# Fitting a minibinder to an MPN domain

How does a small protein grip a surface that is partly oily and partly charged? This site, on an MPN domain-containing protein from Sphingomonadales, mixes alanines and aromatic rings with arginines and other polar groups. A binder must cover the nonpolar parts without depriving the polar ones of partners.

Target sequence: MTTVLDKARQEPLDPQQARVSAMIAYLRRTVLAAPQGCERFHAIFVDDRRAFLADATLGEGGSAALSVRMRHLFAKALSVGANGLIIAHNHPSGDCRPSAKDIVSTRRLKEIAVALDIELIDHLIITESAVYSMRAGGNL

Starting binder, 83 residues: QSFVTNEDIYNALLFILGGGKTAKKVVKILAKEFEKQNLKVSQKQYLKLVRKFNKFLKSGKKIDEKAIEKFVKEFIEELKKEQ

This is the structural model for those sequences.
């Protein structure tokens, strides 16, 4: 399993790497605050220079249909004028590997984002011990 | 739900700013007030801090020590109302 955090923590970080590490820490704190056994989805919206515009919690898995979550995501993206998206969710199991459903939904998100001229920068799966990147894992 | 740590706040502010100097100043002032007044930050209040800080940065005003102190004071007052 490949994790972005494991590599970043081996060496002193430059300012951009430190910012990415801080973003991952923010997302980890936020999605792992989900109720026990629940998946929480969170999104960060950025401009064309990847500056922070806004964020939103997209709900918890099993409590909202995928289509409702996608509508909320892209409604927010359009309202804040996002150029890019970073999505994260947790796996309560502690296994950060994507399911087949995670991969399919990520590809669907990318298709919709492309149609709106929005970049899906990454989709991160976060557990207590690790982070999986869809981009690093070849699923974007 | 567990309470938010000062490190959590630093990471959020560093991420939003893209640089650490102002983030460190804000966290130092917040941490001092949290300890002095025995204040805790919930996950909901953490997300509010991020949004308020983003607004503060995008206000167009100069970000000097007085502006930071005012921002912190206002956030502390809101925390106290919600405790």
């Amino acid at each position: 399993m490949t994790t972005v955090l494991d590599k970043a923590r081996q060496e002193p970080l430059d300012p951009q790497q430190a910012r990415v590490s801080a973003m991952i820490a923010y997302l980890r704190r936020t999605v792992l605050a989900a109720p026990q056994g629940c998946e929480r989805f969170h999104a960060i919206f950025v401009d064309d220079r990847r500056a922070f515009l806004a964020d939103a919690t997209l709900g918890e898995g099993g409590s909202a249909a995928l289509s409702v979550r996608m509508r909320h995501l892209f409604a927010k993206a359009l309202s804040v004028g996002a150029n890019g998206l970073i999505i994260a969710h947790n796996h309560p199991s502690g296994d950060c590997r994507p399911s087949a459903k995670d991969i399919v939904s990520t590809r669907r998100l990318k298709e919709i984002a492309v149609a709106l001229d929005i970049e899906l920068i990454d989709h991160l799966i976060i557990t207590e011990s690790a982070v999986y990147s869809m981009r690093a894992g070849g699923n974007l | 739900q567990s309470f938010v740590t000062n490190e959590d706040i630093y990471n959020a502010l560093l991420f939003i700013l893209g640089g650490g100097k102002t983030a460190k100043k804000v966290v130092k002032i917040l941490a001092k007030e949290f300890e002095k007044q025995n204040l805790k930050v919930s996950q909901k209040q953490y997300l509010k801090l991020v949004r308020k800080f983003n607004k503060f940065l995008k206000s167009g005003k100069k970000i000097d020590e007085k502006a930071i102190e005012k921002f912190v004071k206002e956030f502390i007052e809101e925390l106290k109302k919600e405790q």

All structures and binding effects here were computed, and none was measured. Each mutant was made from the best design so far and compared with it, and mutated positions always belong to the binder.

## Mutant 1

Phenylalanine 15 to isoleucine: a far worse binder, by prediction. Phe15, in the first helix, had nestled among the target's Arg19, Ala22, Met23, Tyr26, Ile44 and Phe52. With isoleucine, no reliable complex emerged. A shorter, branched side chain probably could not fill the ring's space.

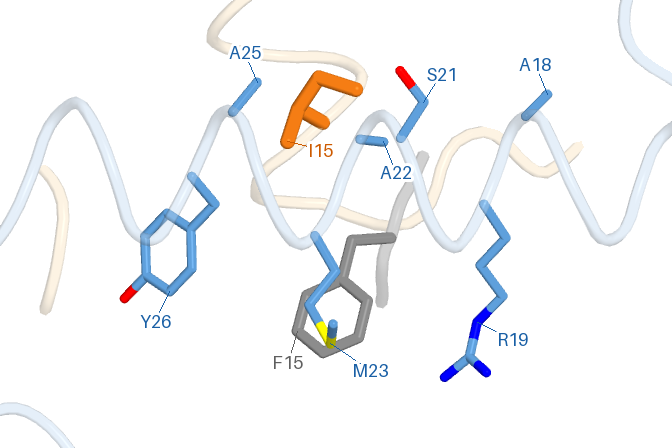
Phenylalanine 15 to isoleucine, overlaid on the earlier pose near target Ala22, Met23 and Tyr26, with the old side chain gray, the new orange and the target blue. Throughout, dashed lines are the polar contacts of just the one model drawn; a bond that most other predictions lack is treated as absent in the text.

## Mutant 2

With phenylalanine 3 to tyrosine, asparagine 6 to leucine and glycine 20 to arginine, the binder was predicted to bind more tightly. Position 3 still only grazed the target's Arg29, and position 6 still lacked a steady partner. Arg20, in the second helix, newly brushed the target's Leu13, Asp14 and Ala18. That reach may have helped, though the credit could not be divided. All three mutations were kept.

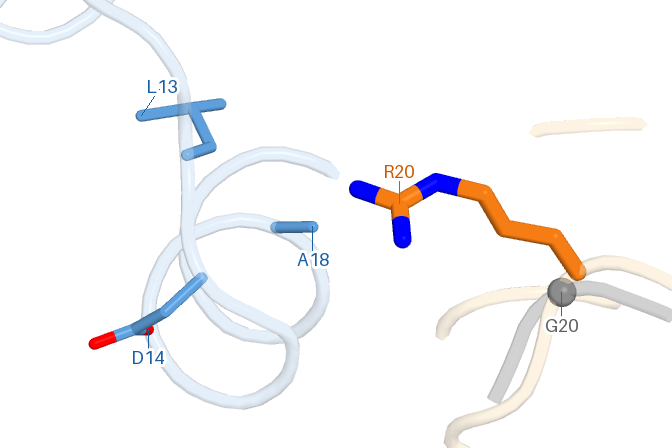
Glycine 20 to arginine, with target Leu13, Asp14 and Ala18.

## Mutant 3

With lysine 24 to alanine, glutamine 43 to leucine and leucine 47 to histidine in place, the modelled binder outbound the best design so far. In the third helix, His47 kept leucine's contact with the target's Tyr26 and added packing and a hydrogen bond to Thr30. Leu43 gave up glutamine's hydrogen bonds to the target's Arg29 and Thr30, while Ala24 grazed the target's Leu5. The binder's Val4 also settled against target Arg29, and Tyr3 took over a backbone hydrogen bond from Ser2. All three mutations were carried forward.

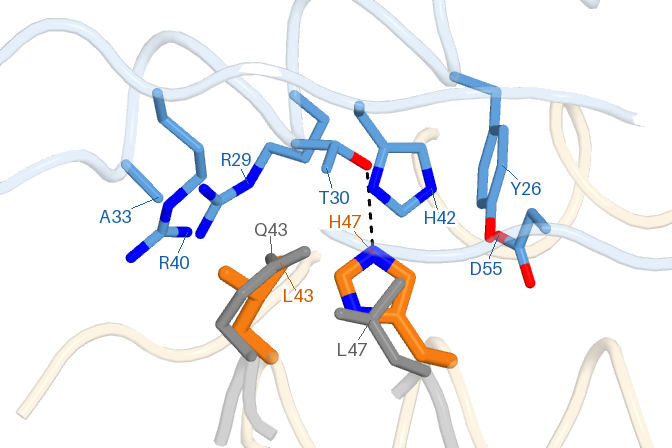
Leucine 47 to histidine and glutamine 43 to leucine, with target Tyr26, Arg29 and Thr30.

## Mutant 4

Together, glutamate 7 to lysine, tyrosine 10 to proline and lysine 21 to leucine compromised predicted affinity. Glu7's salt bridge to the target's Lys7 disappeared, as did Tyr10's contacts with the target's Val4 and Ala8. Position 21 had no steady contact either way. Charge repulsion and a proline disturbing the first helix were both plausible causes.

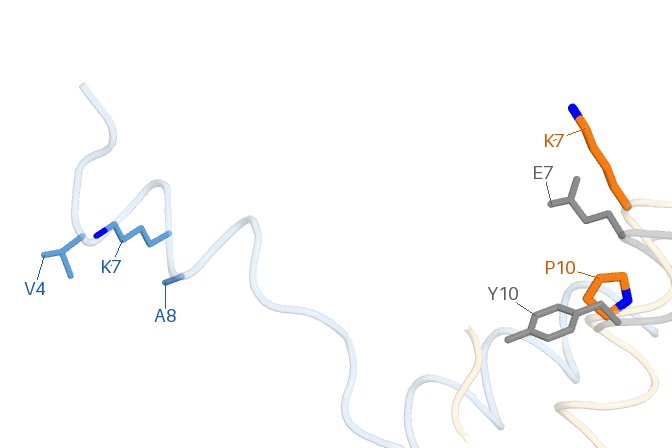
Tyrosine 10 to proline and glutamate 7 to lysine, with target Val4, Lys7 and Ala8.

## Mutant 5

Leucine 14 to valine, phenylalanine 15 to arginine and tyrosine 46 to leucine seemed to hurt modelled binding badly. Leu14 had rested on the target's Ala22, and Tyr46 on its Tyr26 and Arg29, but the mutant could not be placed with confidence. Putting a charge in Phe15's largely oily pocket was the likeliest problem.

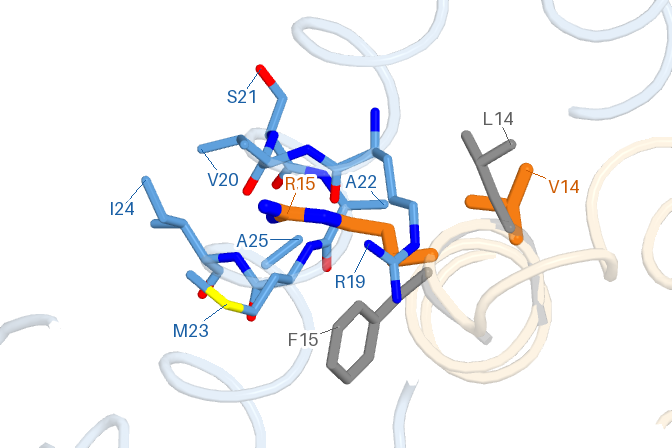
Phenylalanine 15 to arginine and leucine 14 to valine, overlaid on the earlier pose near target Arg19, Ala22 and Met23.

## Mutant 6

Asparagine 11 to leucine, leucine 14 to phenylalanine and leucine 43 to phenylalanine: a much weaker predicted binder. Leu11 retained the target's Ala22 and Ala25, Phe14 spread onto its Ala18 and Arg19, and Phe43 pressed against its Thr30 and Ala33. The binder's Val4 lost target Arg29, but the contacts did not explain so large a drop.

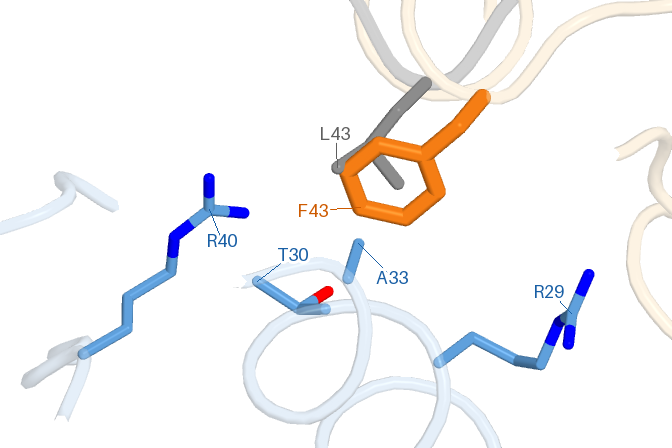
Leucine 43 to phenylalanine, with target Arg29, Thr30 and Ala33.

## Mutant 7

With tyrosine 46 to leucine, the binder was expected to bind about as tightly. Tyrosine had touched the target's Tyr26 and Arg29, while leucine reached only Tyr26. Nonpolar cover for that ring apparently sufficed, which also made this mutation an unlikely main cause of mutant 5's decline. Tyr46 stayed.

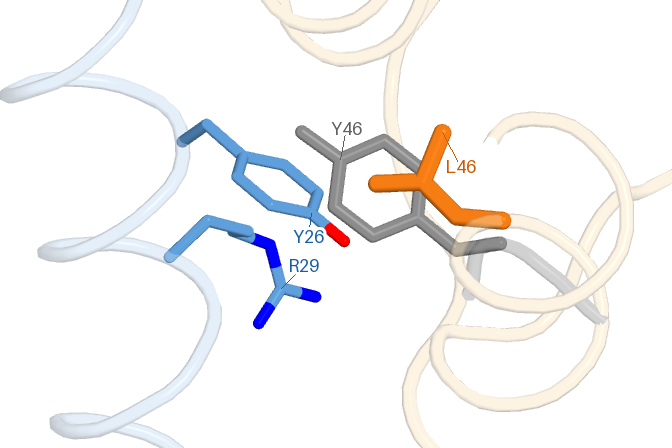
Tyrosine 46 to leucine, with target Tyr26 and Arg29.

## Mutant 8

With tyrosine 3 to leucine, tyrosine 10 to serine and phenylalanine 15 to tyrosine in place, predicted binding fell far below the best design so far. Leu3 preserved the backbone hydrogen bond to the target's Arg29, but Ser10 lost the target's Val4 and Ala8. Tyr15 merely skimmed the target's Ala18, Arg19 and Ala22, and the binder's Ala12 left target Tyr26. The pocket may have had no room or partner for an added hydroxyl.

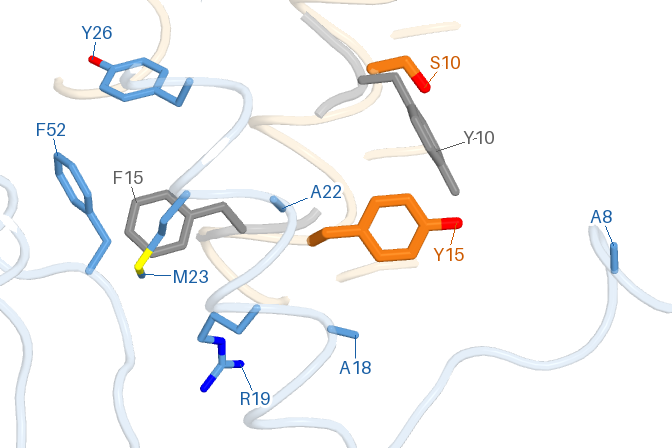
Phenylalanine 15 to tyrosine and tyrosine 10 to serine, with target Ala8, Arg19, Ala22 and Tyr26.

## Mutant 9

Combining asparagine 11 to isoleucine, phenylalanine 15 to tryptophan and leucine 43 to tyrosine sharply reduced computed affinity. Asn11 had lain against the target's Ala22 and Ala25, and Leu43 lightly near its Thr30, but no dependable arrangement remained to inspect. Tryptophan may have been too bulky for Phe15's pocket, although the other mutations could have contributed.

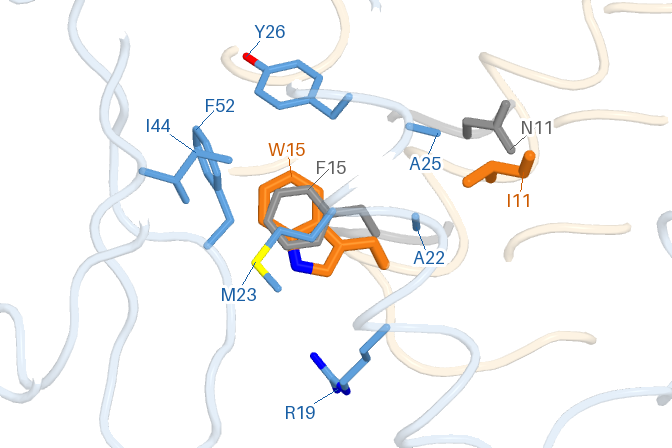
Phenylalanine 15 to tryptophan and asparagine 11 to isoleucine, with target Ala22, Met23, Ala25 and Phe52.

## Mutant 10

Isoleucine 29 to valine seemed not to matter for predicted binding. Neither side chain, in the second helix, made steady contact with the target, so removing one methyl group plausibly changed little. Ile29 stayed.

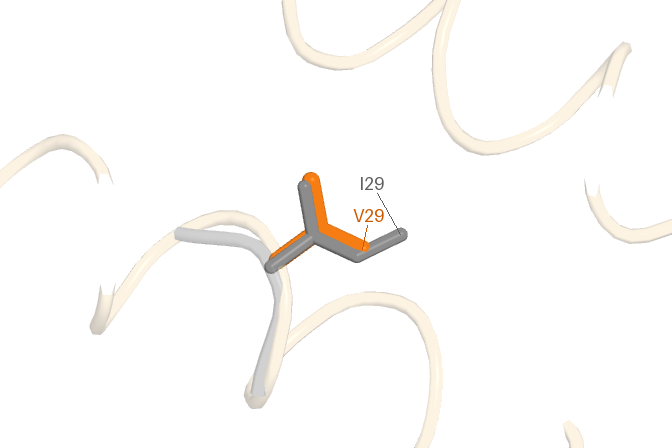
Isoleucine 29 to valine, with no target residue close enough to draw.

## Mutant 11

Aspartate 8 to serine: a far worse binder in the model. Asp8, in the first helix, had lain against the target's Arg29 and formed a salt bridge with it. Serine, short and neutral, hardly reached it, and the binder's Phe15 lost its packing against target Arg19. Because this mutation came alone, it argued strongly for the importance of the charge pair.

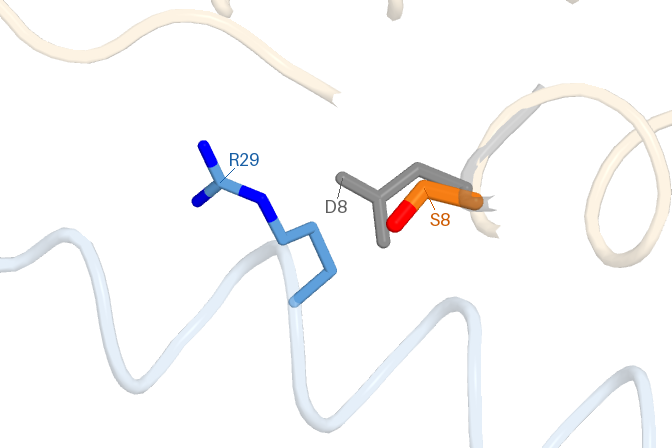
Aspartate 8 to serine, with target Arg29.

## Mutant 12

With serine 2 to threonine, phenylalanine 15 to methionine and valine 50 to glutamate, the binder was predicted to bind far less tightly. Ser2 had hydrogen-bonded to the target's Arg29, and Val50 had covered its Tyr26 and Phe52. The mutant yielded no trustworthy complex. A flexible chain replacing Phe15's ring, or a charge facing two aromatics, could have been responsible.

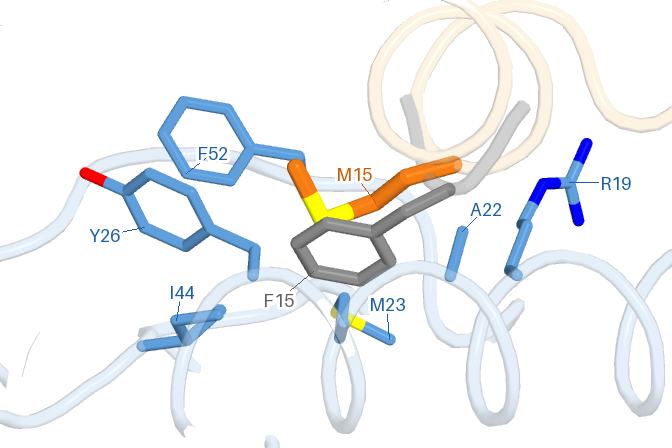
Phenylalanine 15 to methionine, with target Met23, Tyr26, Ile44 and Phe52.

## Mutant 13

With glycine 19 to aspartate in place, the binder was computed to outbind the best design so far. Neither residue, in the loop after the first helix, touched the target steadily. The binder's Ile16 gained a backbone hydrogen bond to target Arg19, while Phe15 lost its packing there and Asn54 lost a hydrogen bond to the backbone of target Leu53. The benefit was presumably indirect, perhaps from a steadier loop or favorable charge near that arginine. Asp19 was kept.

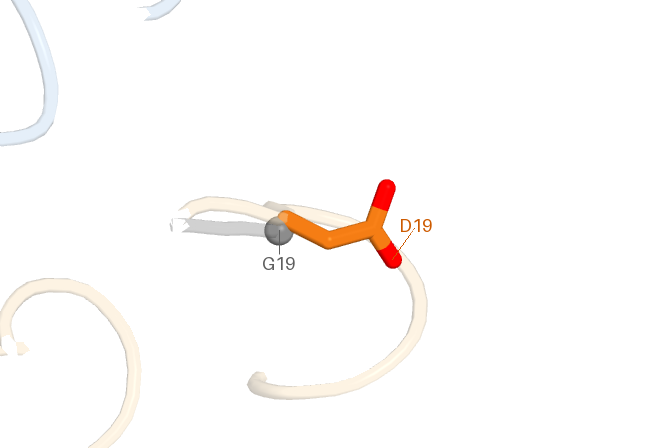
Glycine 19 to aspartate, with no target residue close enough to draw.

## Mutant 14

The histidine 47 to leucine mutation compromised predicted affinity. This reversal preserved contact with the target's Tyr26 but removed the packing and hydrogen bond to its Thr30, even as the binder's Asn54 regained target Leu53. Histidine probably suited this spot by offering both a ring and a polar nitrogen, and likely supplied some of mutant 3's gain.

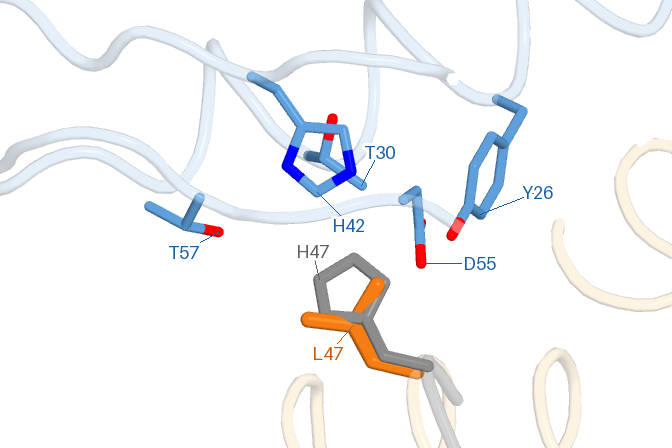
Histidine 47 to leucine, with target Tyr26 and Thr30.

## Mutant 15

Tyrosine 10 to alanine, alanine 12 to phenylalanine and lysine 28 to valine seemed to do heavy damage to modelled binding. Ala10 lost the target's Val4 and Ala8, and Val28 lost a faint touch on its Leu5. Phe12 met the target's Tyr26 just as alanine had, while the binder's Tyr46 lost target Arg29. Crowding at position 12 and missing cover at position 10 were both possible explanations.

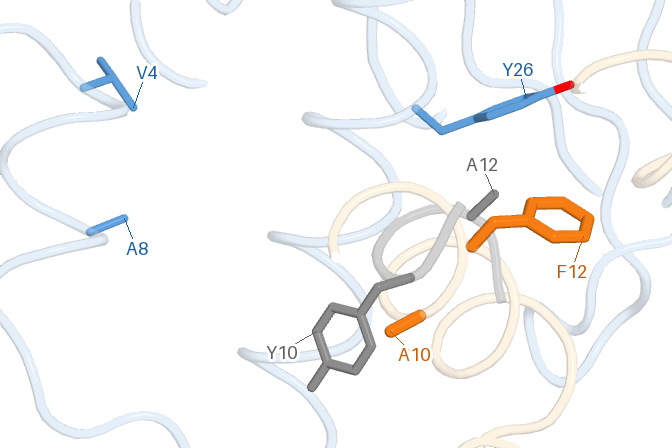
Alanine 12 to phenylalanine and tyrosine 10 to alanine, with target Val4, Ala8 and Tyr26.

## Mutant 16

Leucine 43 to arginine, histidine 47 to phenylalanine and valine 50 to isoleucine: a much poorer predicted binder. Arg43 leaned on the target's Ala33. Phe47 touched its Thr30 but lost Tyr26 and the hydrogen bond, while Ile50 lost the target's Phe52. The binder's Lys28 also ended up near target Arg9, a like charge. Several small penalties may have added up.

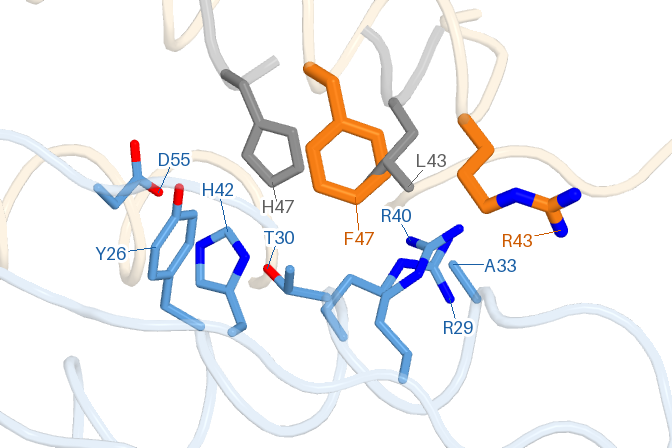
Histidine 47 to phenylalanine and leucine 43 to arginine, with target Tyr26, Thr30 and Ala33.

## Mutant 17

With arginine 20 to glycine, leucine 43 to glutamine and histidine 47 to glutamine, the modelled binder bound far less tightly. Arg20 had by now been resting on the target's Glu11 and hydrogen-bonding to its Leu13 backbone, and glycine did neither. Gln43 restored its original hydrogen bonds, but Gln47 left the target's Tyr26 and Thr30 for a hydrogen bond to Thr57. The binder's Ile16 also lost its bond to target Arg19. The new polar contacts apparently could not cover these losses.

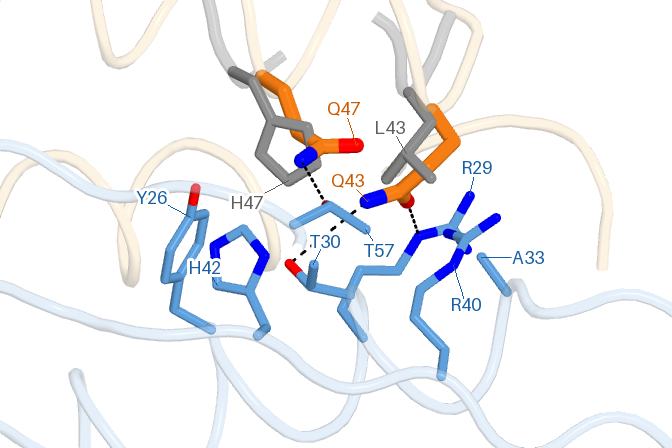
Histidine 47 to glutamine and leucine 43 to glutamine, with target Tyr26, Arg29, Thr30 and Thr57.

## Mutant 18

With leucine 6 to threonine, isoleucine 16 to leucine and alanine 24 to proline in place, the binder was predicted to underperform the best design so far. Position 6 lost a contact it had acquired with the target's Met1. Leu16 kept the target's Phe52 but not the backbone hydrogen bond to its Arg19. Pro24 lost light contacts with the target's Leu5 and Ala8, and may have strained the second helix.

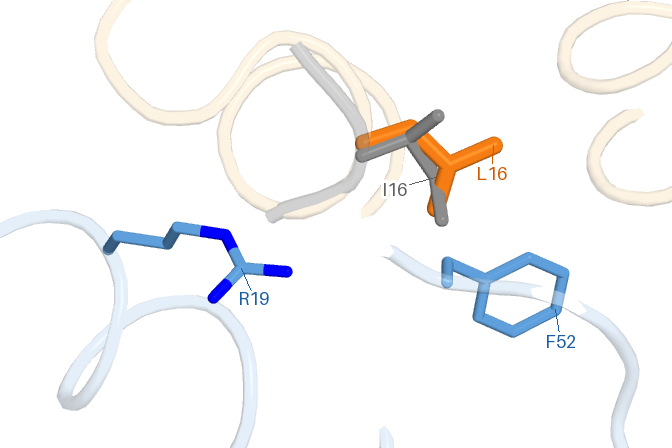
Isoleucine 16 to leucine, with target Arg19 and Phe52.

## Mutant 19

Together, alanine 12 to glycine, phenylalanine 15 to serine and leucine 17 to glycine severely compromised computed affinity. Ala12 had touched the target's Tyr26, and Leu17 had grazed its Arg19. No credible complex was found. Serine probably left Phe15's pocket empty, while two glycines may have loosened the first helix.

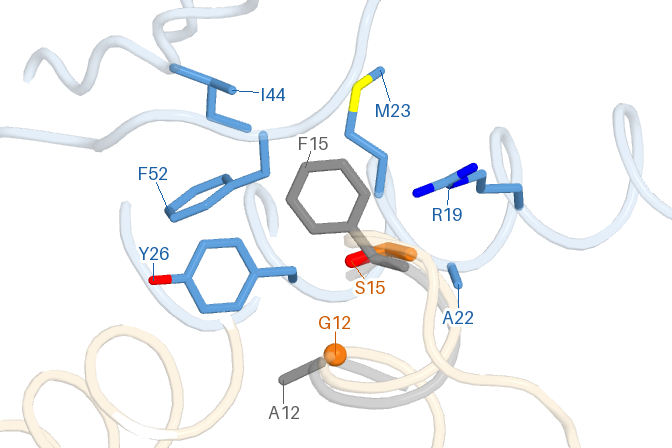
Phenylalanine 15 to serine and alanine 12 to glycine, overlaid on the earlier pose near target Met23, Tyr26 and Phe52.

## What this target wants

The best design overall was mutant 13, which carried Tyr3, Leu6, Asp19, Arg20, Ala24, Leu43 and His47. It was predicted to bind far better than the starting design, with a confidently modelled interface.

Final binder: QSYVTLEDIYNALLFILGDRKTAAKVVKILAKEFEKQNLKVSLKQYHKLVRKFNKFLKSGKKIDEKAIEKFVKEFIEELKKEQ

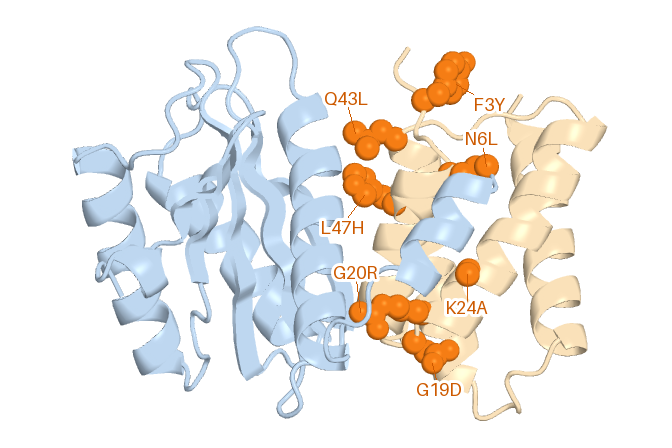
The final complex, with the target pale blue, the binder pale orange and side chains changed from the start as orange spheres.

The predictions favored phenylalanine at binder position 15, among the target's Ala22, Met23, Tyr26, Ile44 and Phe52. Every mutant that replaced it fared far worse, though only isoleucine was tested alone. They also favored aspartate at 8, paired with the target's Arg29, and histidine at 47, bridging its Tyr26 and Thr30. Aspartate at 19 helped without steady contact, and position 46 accepted tyrosine or leucine.

Evidence from grouped mutations was less certain, but favored the binder's Glu7 opposite target Lys7, Tyr10 over target Val4 and Ala8, and Arg20 reaching target Glu11 and Leu13. It also supported keeping the binder's small Ala12 and nonpolar Ile16 and Val50 against the target's aromatic rings.

The predictions argued against putting charges in that aromatic patch, adding prolines or glycines to helices, and enlarging side chains simply to touch more surface. They favored a close nonpolar fit, bordered by polar groups with specific partners on the target.